# Side-chain substitutions in a minibinder against a myosin motor domain

The target was a segment of a myosin motor domain-containing protein from Bilateria. Its site comprised an exposed β-strand, the adjoining loops and several helices.

Target sequence: GDYIWIEPSSGREFDVAIGARVVSSEGRRIQVINDDCKEQWIATDRRIKTMHPSSIHGVEDMISLGDLHEAGILRNLLIRYNENLIYTYTGSILVAVNPYQILPIYTADQIKMYKDRKIGELPPHIFAIGDNAYTNMKRFAQDQCVIISGESGAGKTESTKLILQFLAAISGQHSWIEQQILEANPILEGF

Starting 63-residue binder: MKKKKKKRKIILILLPDFNSSDFDIVVVETFDEDGDIDELKVTFYSFKGGKLEKEDEYKIPLN

In silico complex, binder last:
């Protein structure tokens, strides 16, 4: 079946559209399966729109989304999060969703893999952000700036630690920086 | 002849939210000779109440 957006029915509520797949049609109603695998019948007079093919299974870079709206962005992040893909690009921006668990994606092998690789060549990752800043700094002989934003608990401290870990590791000082900086720094500890 | 060392920076800016003028800054300074890094320094700053204060500094030793 086709993939569709089911728009909010109406009213004063601020709801986002919901993604679903059409599984059958019967008169003036259609049966859909939503992303939670729950079946429901909706009336054909309900506002629906065809889902863009790029939105169906998600993308690594949301500039590539055909449904570049709130529902499309939220669904893309949800699909990837359910597969433990916590990083997604939006052009030069990296979106990180806190997994609330330890994932095996910050190893020395991961650092080696992302070193000297351009953004977009490998799956979205904070190490790509660090390498891009480092590589651009050297290539263009210019200072670089990385802005890390989010509320407490969003992972700002962890992202900072990971960038520092990456930069130290490609400079041969990985264990020293973890020991000296991450254990003792009150700014990083304040998260 | 004297070696030329170039200083470059990667600046990390940590924004707590869009409604706050307070933020933290982490400055990573590299010192290189002919394009190779031979020294790394990390400095932590806080910006609170309109004032920038240095909190900590770490020099990464050469191997």
């Amino acid at each position: 079946g086709d993939y569709i957006w089911i728009e909010p029915s109406s009213g004063r509520e601020f709801d986002v559209a919901i993604g679903a797949r059409v599984v059958s049609s019967e008169g003036r109603r259609i049966q859909v399966i939503n992303d939670d695998c729950k079946e429901q019948w909706i009336a054909t007079d309900r506002r629906i729109k065809t889902m863009h093919p790029s939105s169906i299974h998600g993308v690594e870079d949301m500039i590539s989304l055909g449904d570049l709206h709130e529902a499309g962005i939220l669904r893309n992040l949800l699909i990837r999060y359910n597969e433990n893909l916590i990083y997604t690009y939006t052009g030069s921006i990296l979106v990180a969703v806190n997994p609330y668990q330890i994932l095996p994606i910050y190893t020395a092998d991961q650092i080696k893999m992302y070193k000297d690789r351009k953004i977009g060549e490998l799956p979205p990752h904070i190490f790509a952000i660090g390498d891009n800043a480092y590589t651009n700094m050297k290539r263009f002989a210019q200072d670089q700036c990385v802005i890390i934003s989010g509320e407490s608990g969003a992972g700002k401290t962890e992202s900072t630690k990971l960038i520092l870990q990456f930069l130290a590791a490609i400079s041969g000082q990985h264990s020293w920086i973890e020991q000296q900086i991450l254990e003792a720094n009150p700014i990083l500890e304040g998260f | 002849m004297k070696k030329k060392k170039k200083k470059r920076k990667i600046i990390l800016i940590l924004l707590p939210d869009f409604n706050s003028s307070d933020f933290d800054i982490v400055v990573v300074e590299t010192f290189d000779e002919d394009g190779d890094i031979d020294e790394l320094k990390v400095t932590f700053y806080s910006f609170k109440g309109g004032k920038l204060e240095k909190e900590d500094e770490y020099k990464i030793p050469l191997n």

All structures and outcomes were computed, with verdicts drawn from predicted interfaces and not from experiment. Each candidate was built from and compared with the baseline, the best design up to that point. Residues numbered up to 63 belong to the binder, and higher numbers to the target.

## The paired strands and the flanking helices

Initially, the binder's first strand paired with target Gln144, Val146 and Ile148, while its other three strands lay against the helices.

The first candidate, with valine in place of Ile10, phenylalanine in place of Leu40 and valine in place of Ile60, was indistinguishable from the baseline in predicted binding and was set aside. Val10 lost Tyr134, while Phe40 packed more fully around Leu167 and Ala168, so the effects may have cancelled.

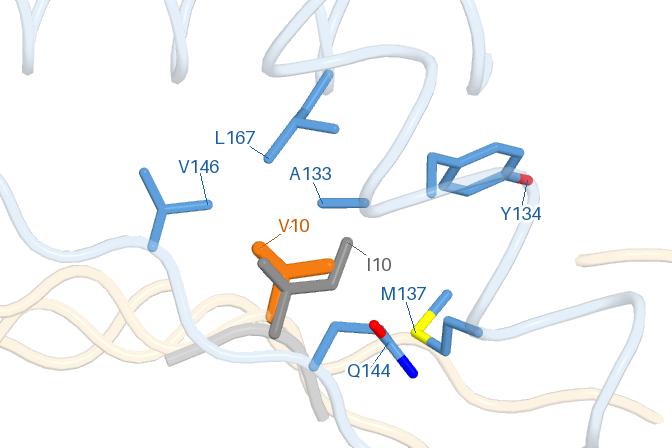
Valine in place of Ile10 near Ala133, Tyr134 and Met137, with the old side chain gray, the new orange and target residues blue. Each close-up shows one of several predicted models, with close polar atoms joined by dashes; a bond that most other predictions lack is treated as absent in the text.

Valine in place of Ile10, methionine in place of Gly35 and isoleucine in place of Leu62 meant a large loss in predicted affinity. The complex could not be modelled reliably. Val10 had just been tolerated, so suspicion fell on the others, particularly the loss of a flexible loop glycine whose backbone had bonded to Lys138.

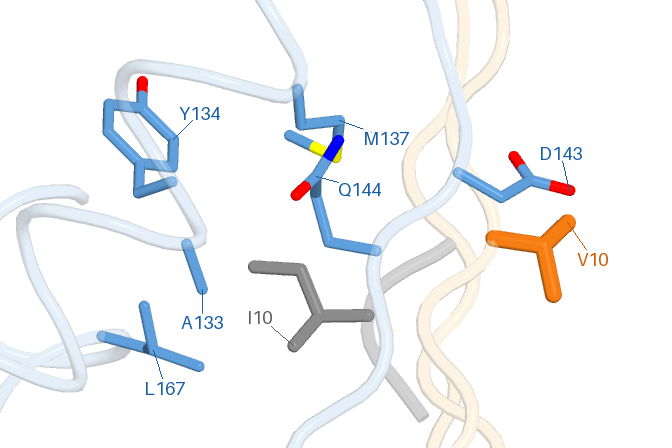
Valine in place of Ile10 near Tyr134 and Met137, with the variant laid onto the earlier pose.

Arginine in place of Lys9 with isoleucine in place of Pro16 was predicted to bind far better, and became the baseline. The strand slid by one residue: Arg9 packed on Met137 and Ala141, and Ile10 took over the pairing with Gln144. Unlike proline, Ile16 could donate a backbone hydrogen bond, and it paired with Ile148 and Gly150, plausibly favoring this new register.

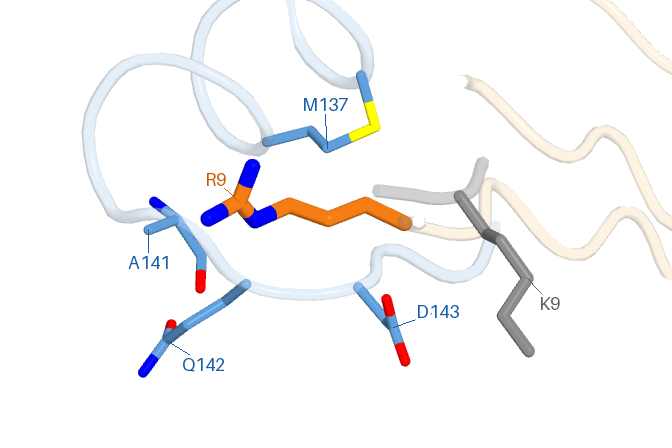
Arginine in place of Lys9 beside Met137, Ala141 and Asp143.

Glutamate in place of Asp32, valine in place of Ile37 and phenylalanine in place of Tyr58 together enhanced predicted affinity and were carried forward. Val37 kept Tyr134 and exchanged Lys138 for Ser171, while Phe58 gained nonpolar packing on Ile187 and Leu188. Glu32, like the aspartate, only grazed Lys138.

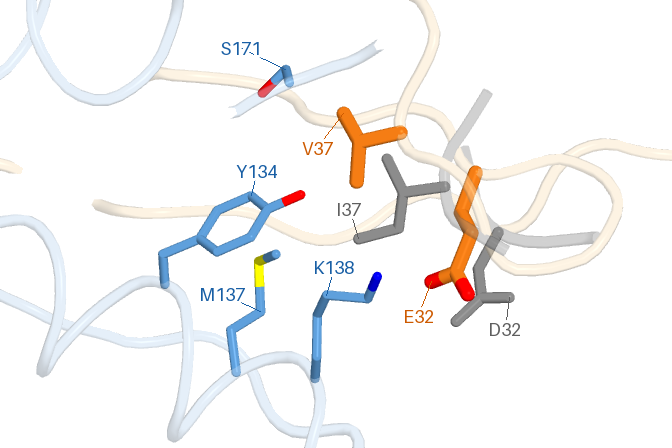
Valine in place of Ile37 and glutamate in place of Asp32 near Tyr134, Lys138 and Ser171.

Histidine in place of Arg9, tyrosine in place of Ile10 and asparagine in place of Val37 were predicted to weaken binding. Positions 9 and 10 kept their contacts, but polar Asn37 left Tyr134 and Ser171, and Gly35 lost its bond to Lys138, suggesting that the cost arose there.

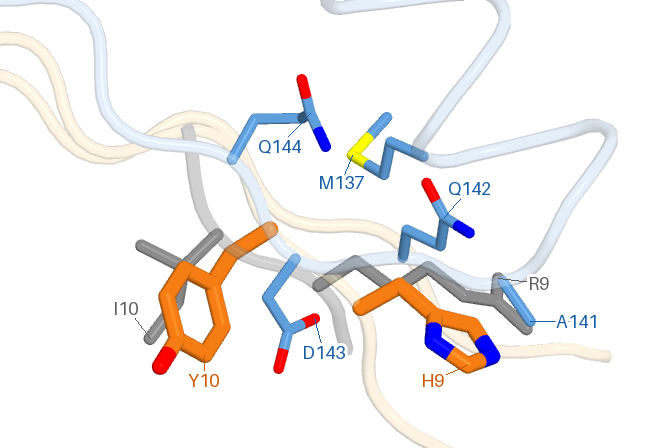
Histidine in place of Arg9 and tyrosine in place of Ile10 near Met137, Ala141 and Asp143.

A candidate with alanine in place of Ile10 and leucine in place of Asn63 proved inferior to the baseline in modelled binding. Ala10 preserved the backbone bonds but was apparently too short to pack on Asp143, and Leu63 scarcely reached Ile177.

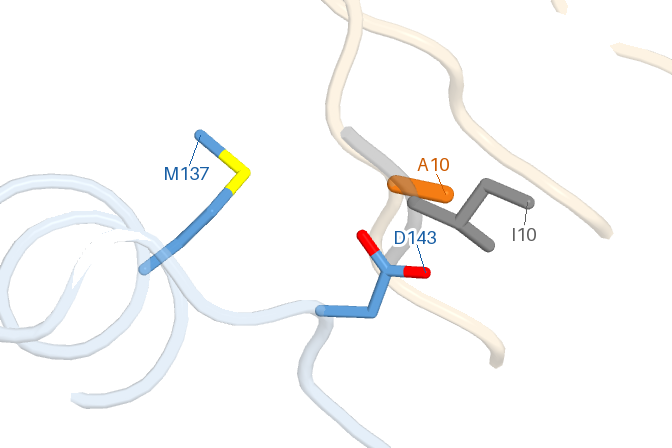
Alanine in place of Ile10 near Met137 and Asp143.

## The helical face

Phenylalanine in place of Val42, lysine in place of Pro61 and tyrosine in place of Leu62 brought a gain in computed affinity, and this candidate became the baseline. The larger Phe42 reached Leu188 as well as Leu164. Tyr62 hydrogen-bonded to the Ala168 backbone and packed on Ser171, Gly172 and Gln180, whereas position 61 stayed free of the target. Either aromatic residue could have contributed.

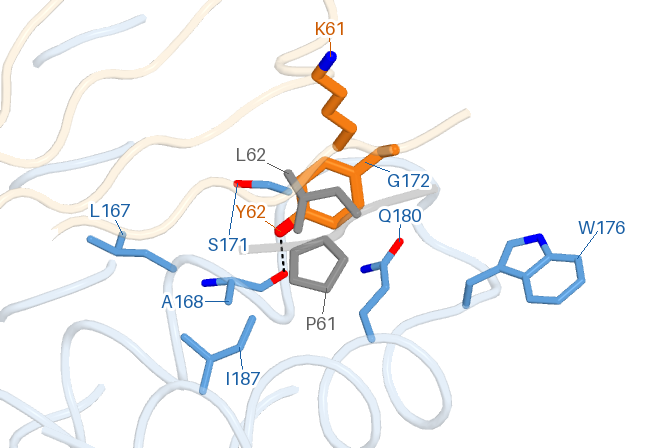
Tyrosine in place of Leu62 and lysine in place of Pro61 near Ala168, Ser171 and Gln180.

Alanine in place of Val28 with tyrosine in place of Phe58 fell far below the baseline in predicted binding. Tyr58 retained Ile187, but Ala28 largely gave up packing on Leu167, and Ile16 lost its bond to Gly150. The smaller side chain at 28 seemed the likelier cause.

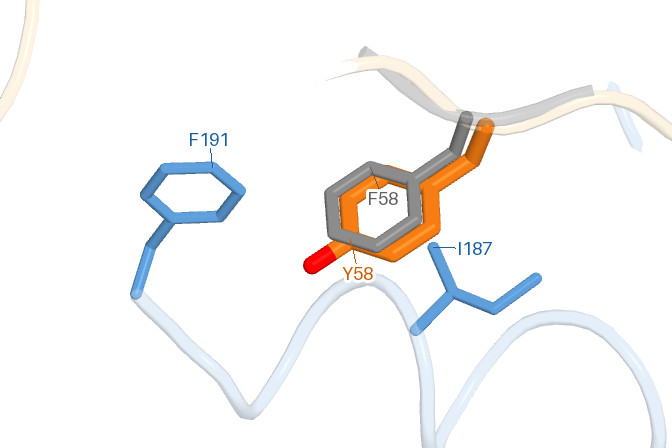
Tyrosine in place of Phe58 beside Ile187 and Phe191.

## The first strand and its surroundings

Lysine in place of Ile11, valine in place of Ile16 and isoleucine in place of Leu40 greatly reduced predicted affinity. The strand slipped back toward its original register, and Val16 no longer paired. Ile11 had lain against Ala133, Met137 and Leu167, a nonpolar patch presumably ill suited to a charge.

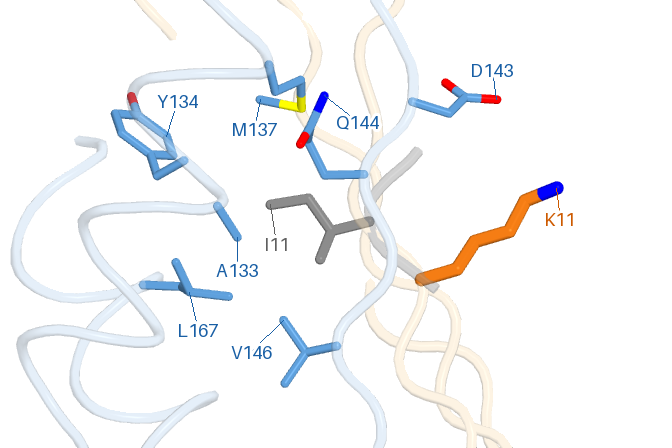
Lysine in place of Ile11 near Ala133, Met137 and Leu167.

With methionine in place of Leu14 and histidine in place of Val37, binding was expected to weaken. Met14 remained paired but lost its packing on Cys145. His37 gained a hydrogen bond to Tyr134 while losing the backbone bond that Val37 had made with Gly172, perhaps a poor exchange.

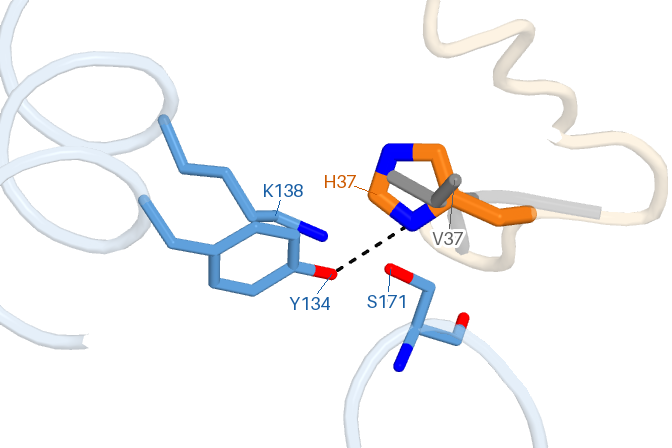
Histidine in place of Val37 beside Tyr134, Lys138 and Ser171.

The candidate with serine in place of Ile11, tyrosine in place of Glu32 and arginine in place of Gly35 was far inferior in modelled binding. The pose shifted, Ser11 abandoned the nonpolar patch, Tyr32 made no stable contact and Arg35 lost the bond to Lys138. Positions 11 and 35 had both featured in earlier large losses, so either might have been responsible.

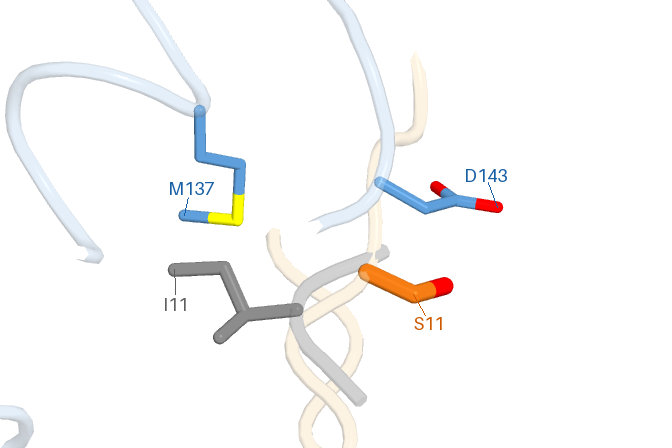
Serine in place of Ile11 near Met137 and Asp143, with the old binder laid onto the new pose.

Lysine in place of Leu14, proline in place of Ile16 and valine in place of Phe42 were predicted to cost affinity. Lys14 turned toward Lys156 and Thr157, Pro16 was unpaired and Val42 fell short of Leu188. The original register returned despite Arg9, suggesting that arginine alone could not hold the newer one.

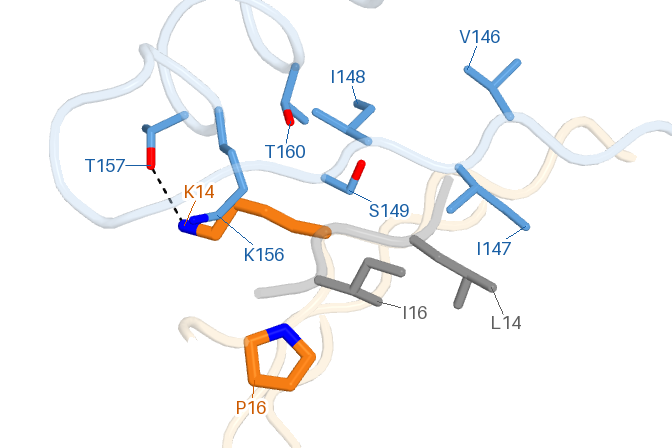
Lysine in place of Leu14 and proline in place of Ile16 near Ile148, Lys156 and Thr157.

Methionine in place of Ile16 with glutamate in place of Leu40 ranked below the baseline in predicted binding. Met16 reproduced the isoleucine's contacts. Glu40 traded packing on Ala168 and Ser171 for a hydrogen bond to Ser171, which may not have repaid the cost of placing a charge there.

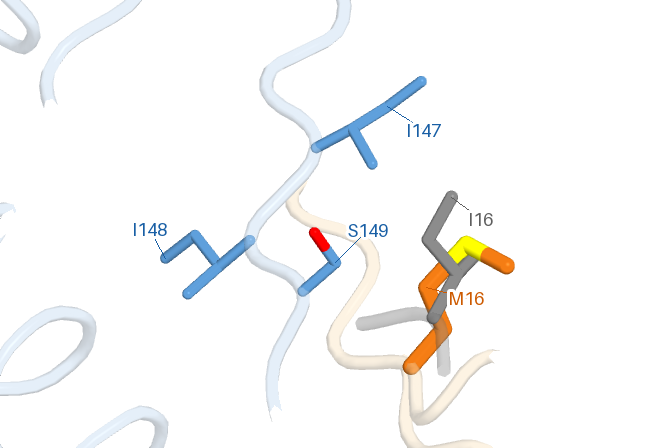
Methionine in place of Ile16 beside Ile147, Ile148 and Ser149.

Phenylalanine in place of Leu12 with tyrosine in place of Phe58 was predicted to be about affinity-neutral and was not retained. Phe12 kept the strand pairing and Cys145, and Tyr58 kept Ile187. This tolerance of Tyr58 further implicated Ala28 in the earlier loss.

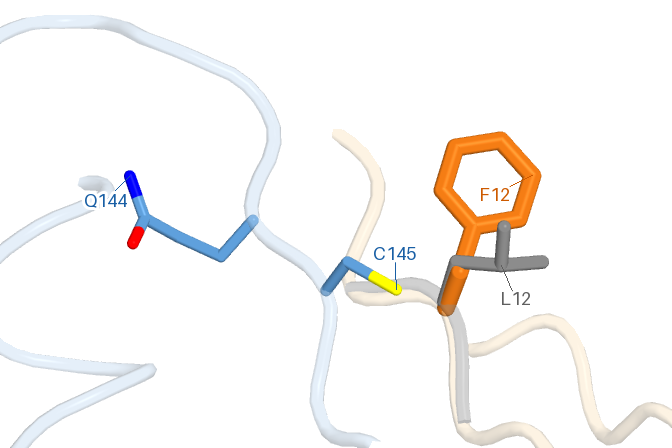
Phenylalanine in place of Leu12 beside Gln144 and Cys145.

The predicted result of phenylalanine in place of Leu14, alanine in place of Leu15 and methionine in place of Phe44 was weaker binding. Phe14 preserved the leucine's contacts, but Ala15 only brushed Lys156 and Thr160, and Met44 lost Leu164. Thinner packing against this helix was a plausible cause.

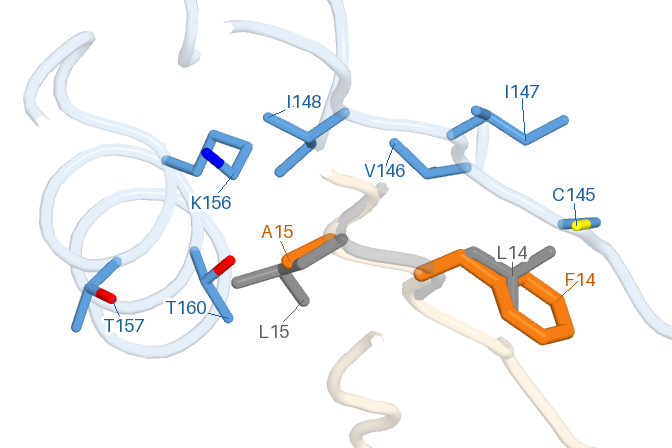
Phenylalanine in place of Leu14 and alanine in place of Leu15 near Cys145, Lys156 and Thr160.

## Both faces of the binder's first strand and the helices alongside

A candidate with lysine in place of Arg9, isoleucine in place of Phe44 and leucine in place of Tyr62 was inferior in predicted binding. Lys9 matched the arginine's contacts. Ile44 lost Leu164, and Leu62, lacking a hydroxyl, made no bond to Ala168, which pointed to the value of the two aromatic residues.

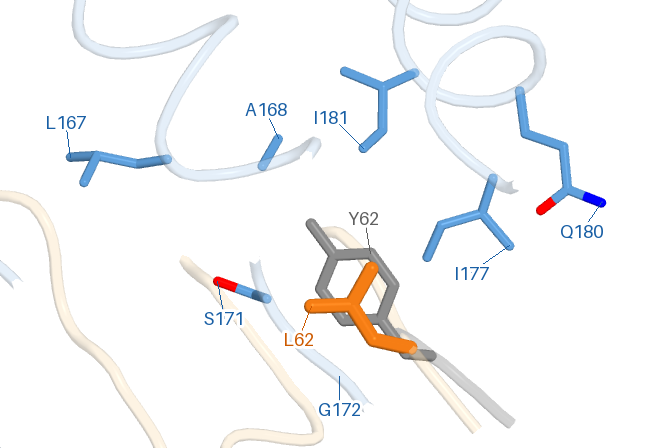
Leucine in place of Tyr62 near Ala168, Ser171 and Gln180.

Tryptophan in place of Arg9, tyrosine in place of Ile13 and phenylalanine in place of Leu14 caused a large loss in computed affinity. The register reverted, with Trp9 and Tyr13 now pairing with the target strand. Tyrosine may have been too bulky for the space that Ile13 occupied between Ile148 and Thr160.

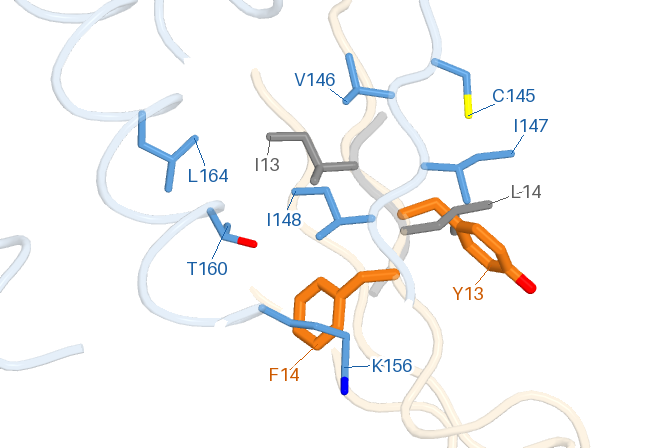
Tyrosine in place of Ile13 and phenylalanine in place of Leu14 near Ile147, Ile148 and Thr160.

Valine in place of Ile10, alanine in place of Leu40 and asparagine in place of Lys59 ranked below the baseline in modelled binding. Val10 kept its contacts, and Lys59 had hardly touched the target. Ala40 lost Ala168 and Ser171, and Val37 lost Tyr134 and Gly172, suggesting that Leu40 supported this edge.

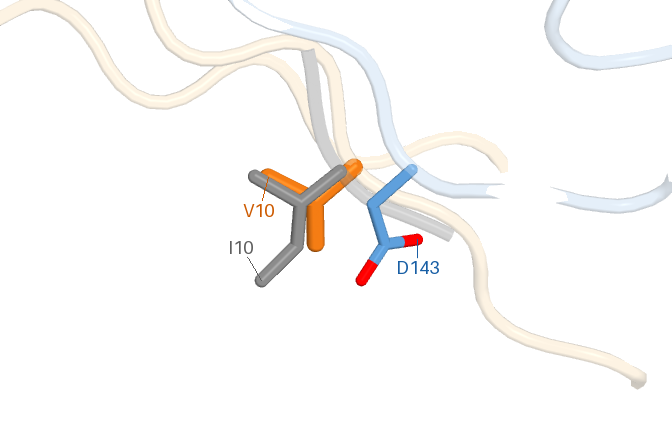
Valine in place of Ile10 beside Asp143.

## The complete interface

The best design was the seventh candidate, which carried Arg9, Ile16, Glu32, Val37, Phe42, Phe58, Lys61 and Tyr62. It was predicted to bind far better than the starting design, with a confidently modelled interface.

Final binder: MKKKKKKRRIILILLIDFNSSDFDIVVVETFEEDGDVDELKFTFYSFKGGKLEKEDEFKIKYN

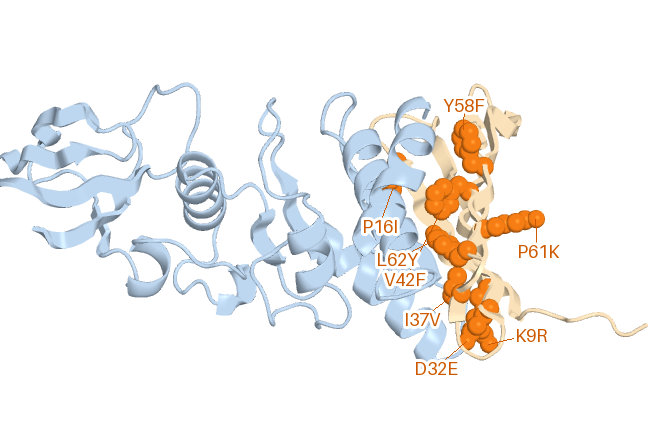
The final complex, with the target pale blue, the binder pale orange and side chains that differ from the start as orange spheres.

Because substitutions came in groups, the preferences of single positions remained inferences. The predictions favored a binder strand paired through positions 10, 12, 14 and 16 with target Gln144 to Gly150, with isoleucine and not proline at 16. Between these, they favored aliphatic side chains: Ile11 against Ala133, Met137 and Leu167, Ile13 against Ile148 and Thr160, and Leu15 against Lys156 and Thr160.

On the helices, the predictions favored nonpolar packing from Val28, Val37 and Leu40, phenylalanines at 42 and 44 over Leu164, and Tyr62 bonding to the Ala168 backbone. Positions 12 and 58 appeared more permissive. The predictions argued against polar or charged residues at 11, 37 and 40, alanine at 10, 15, 28 or 40, a bulky ring at 13, and replacement of Gly35.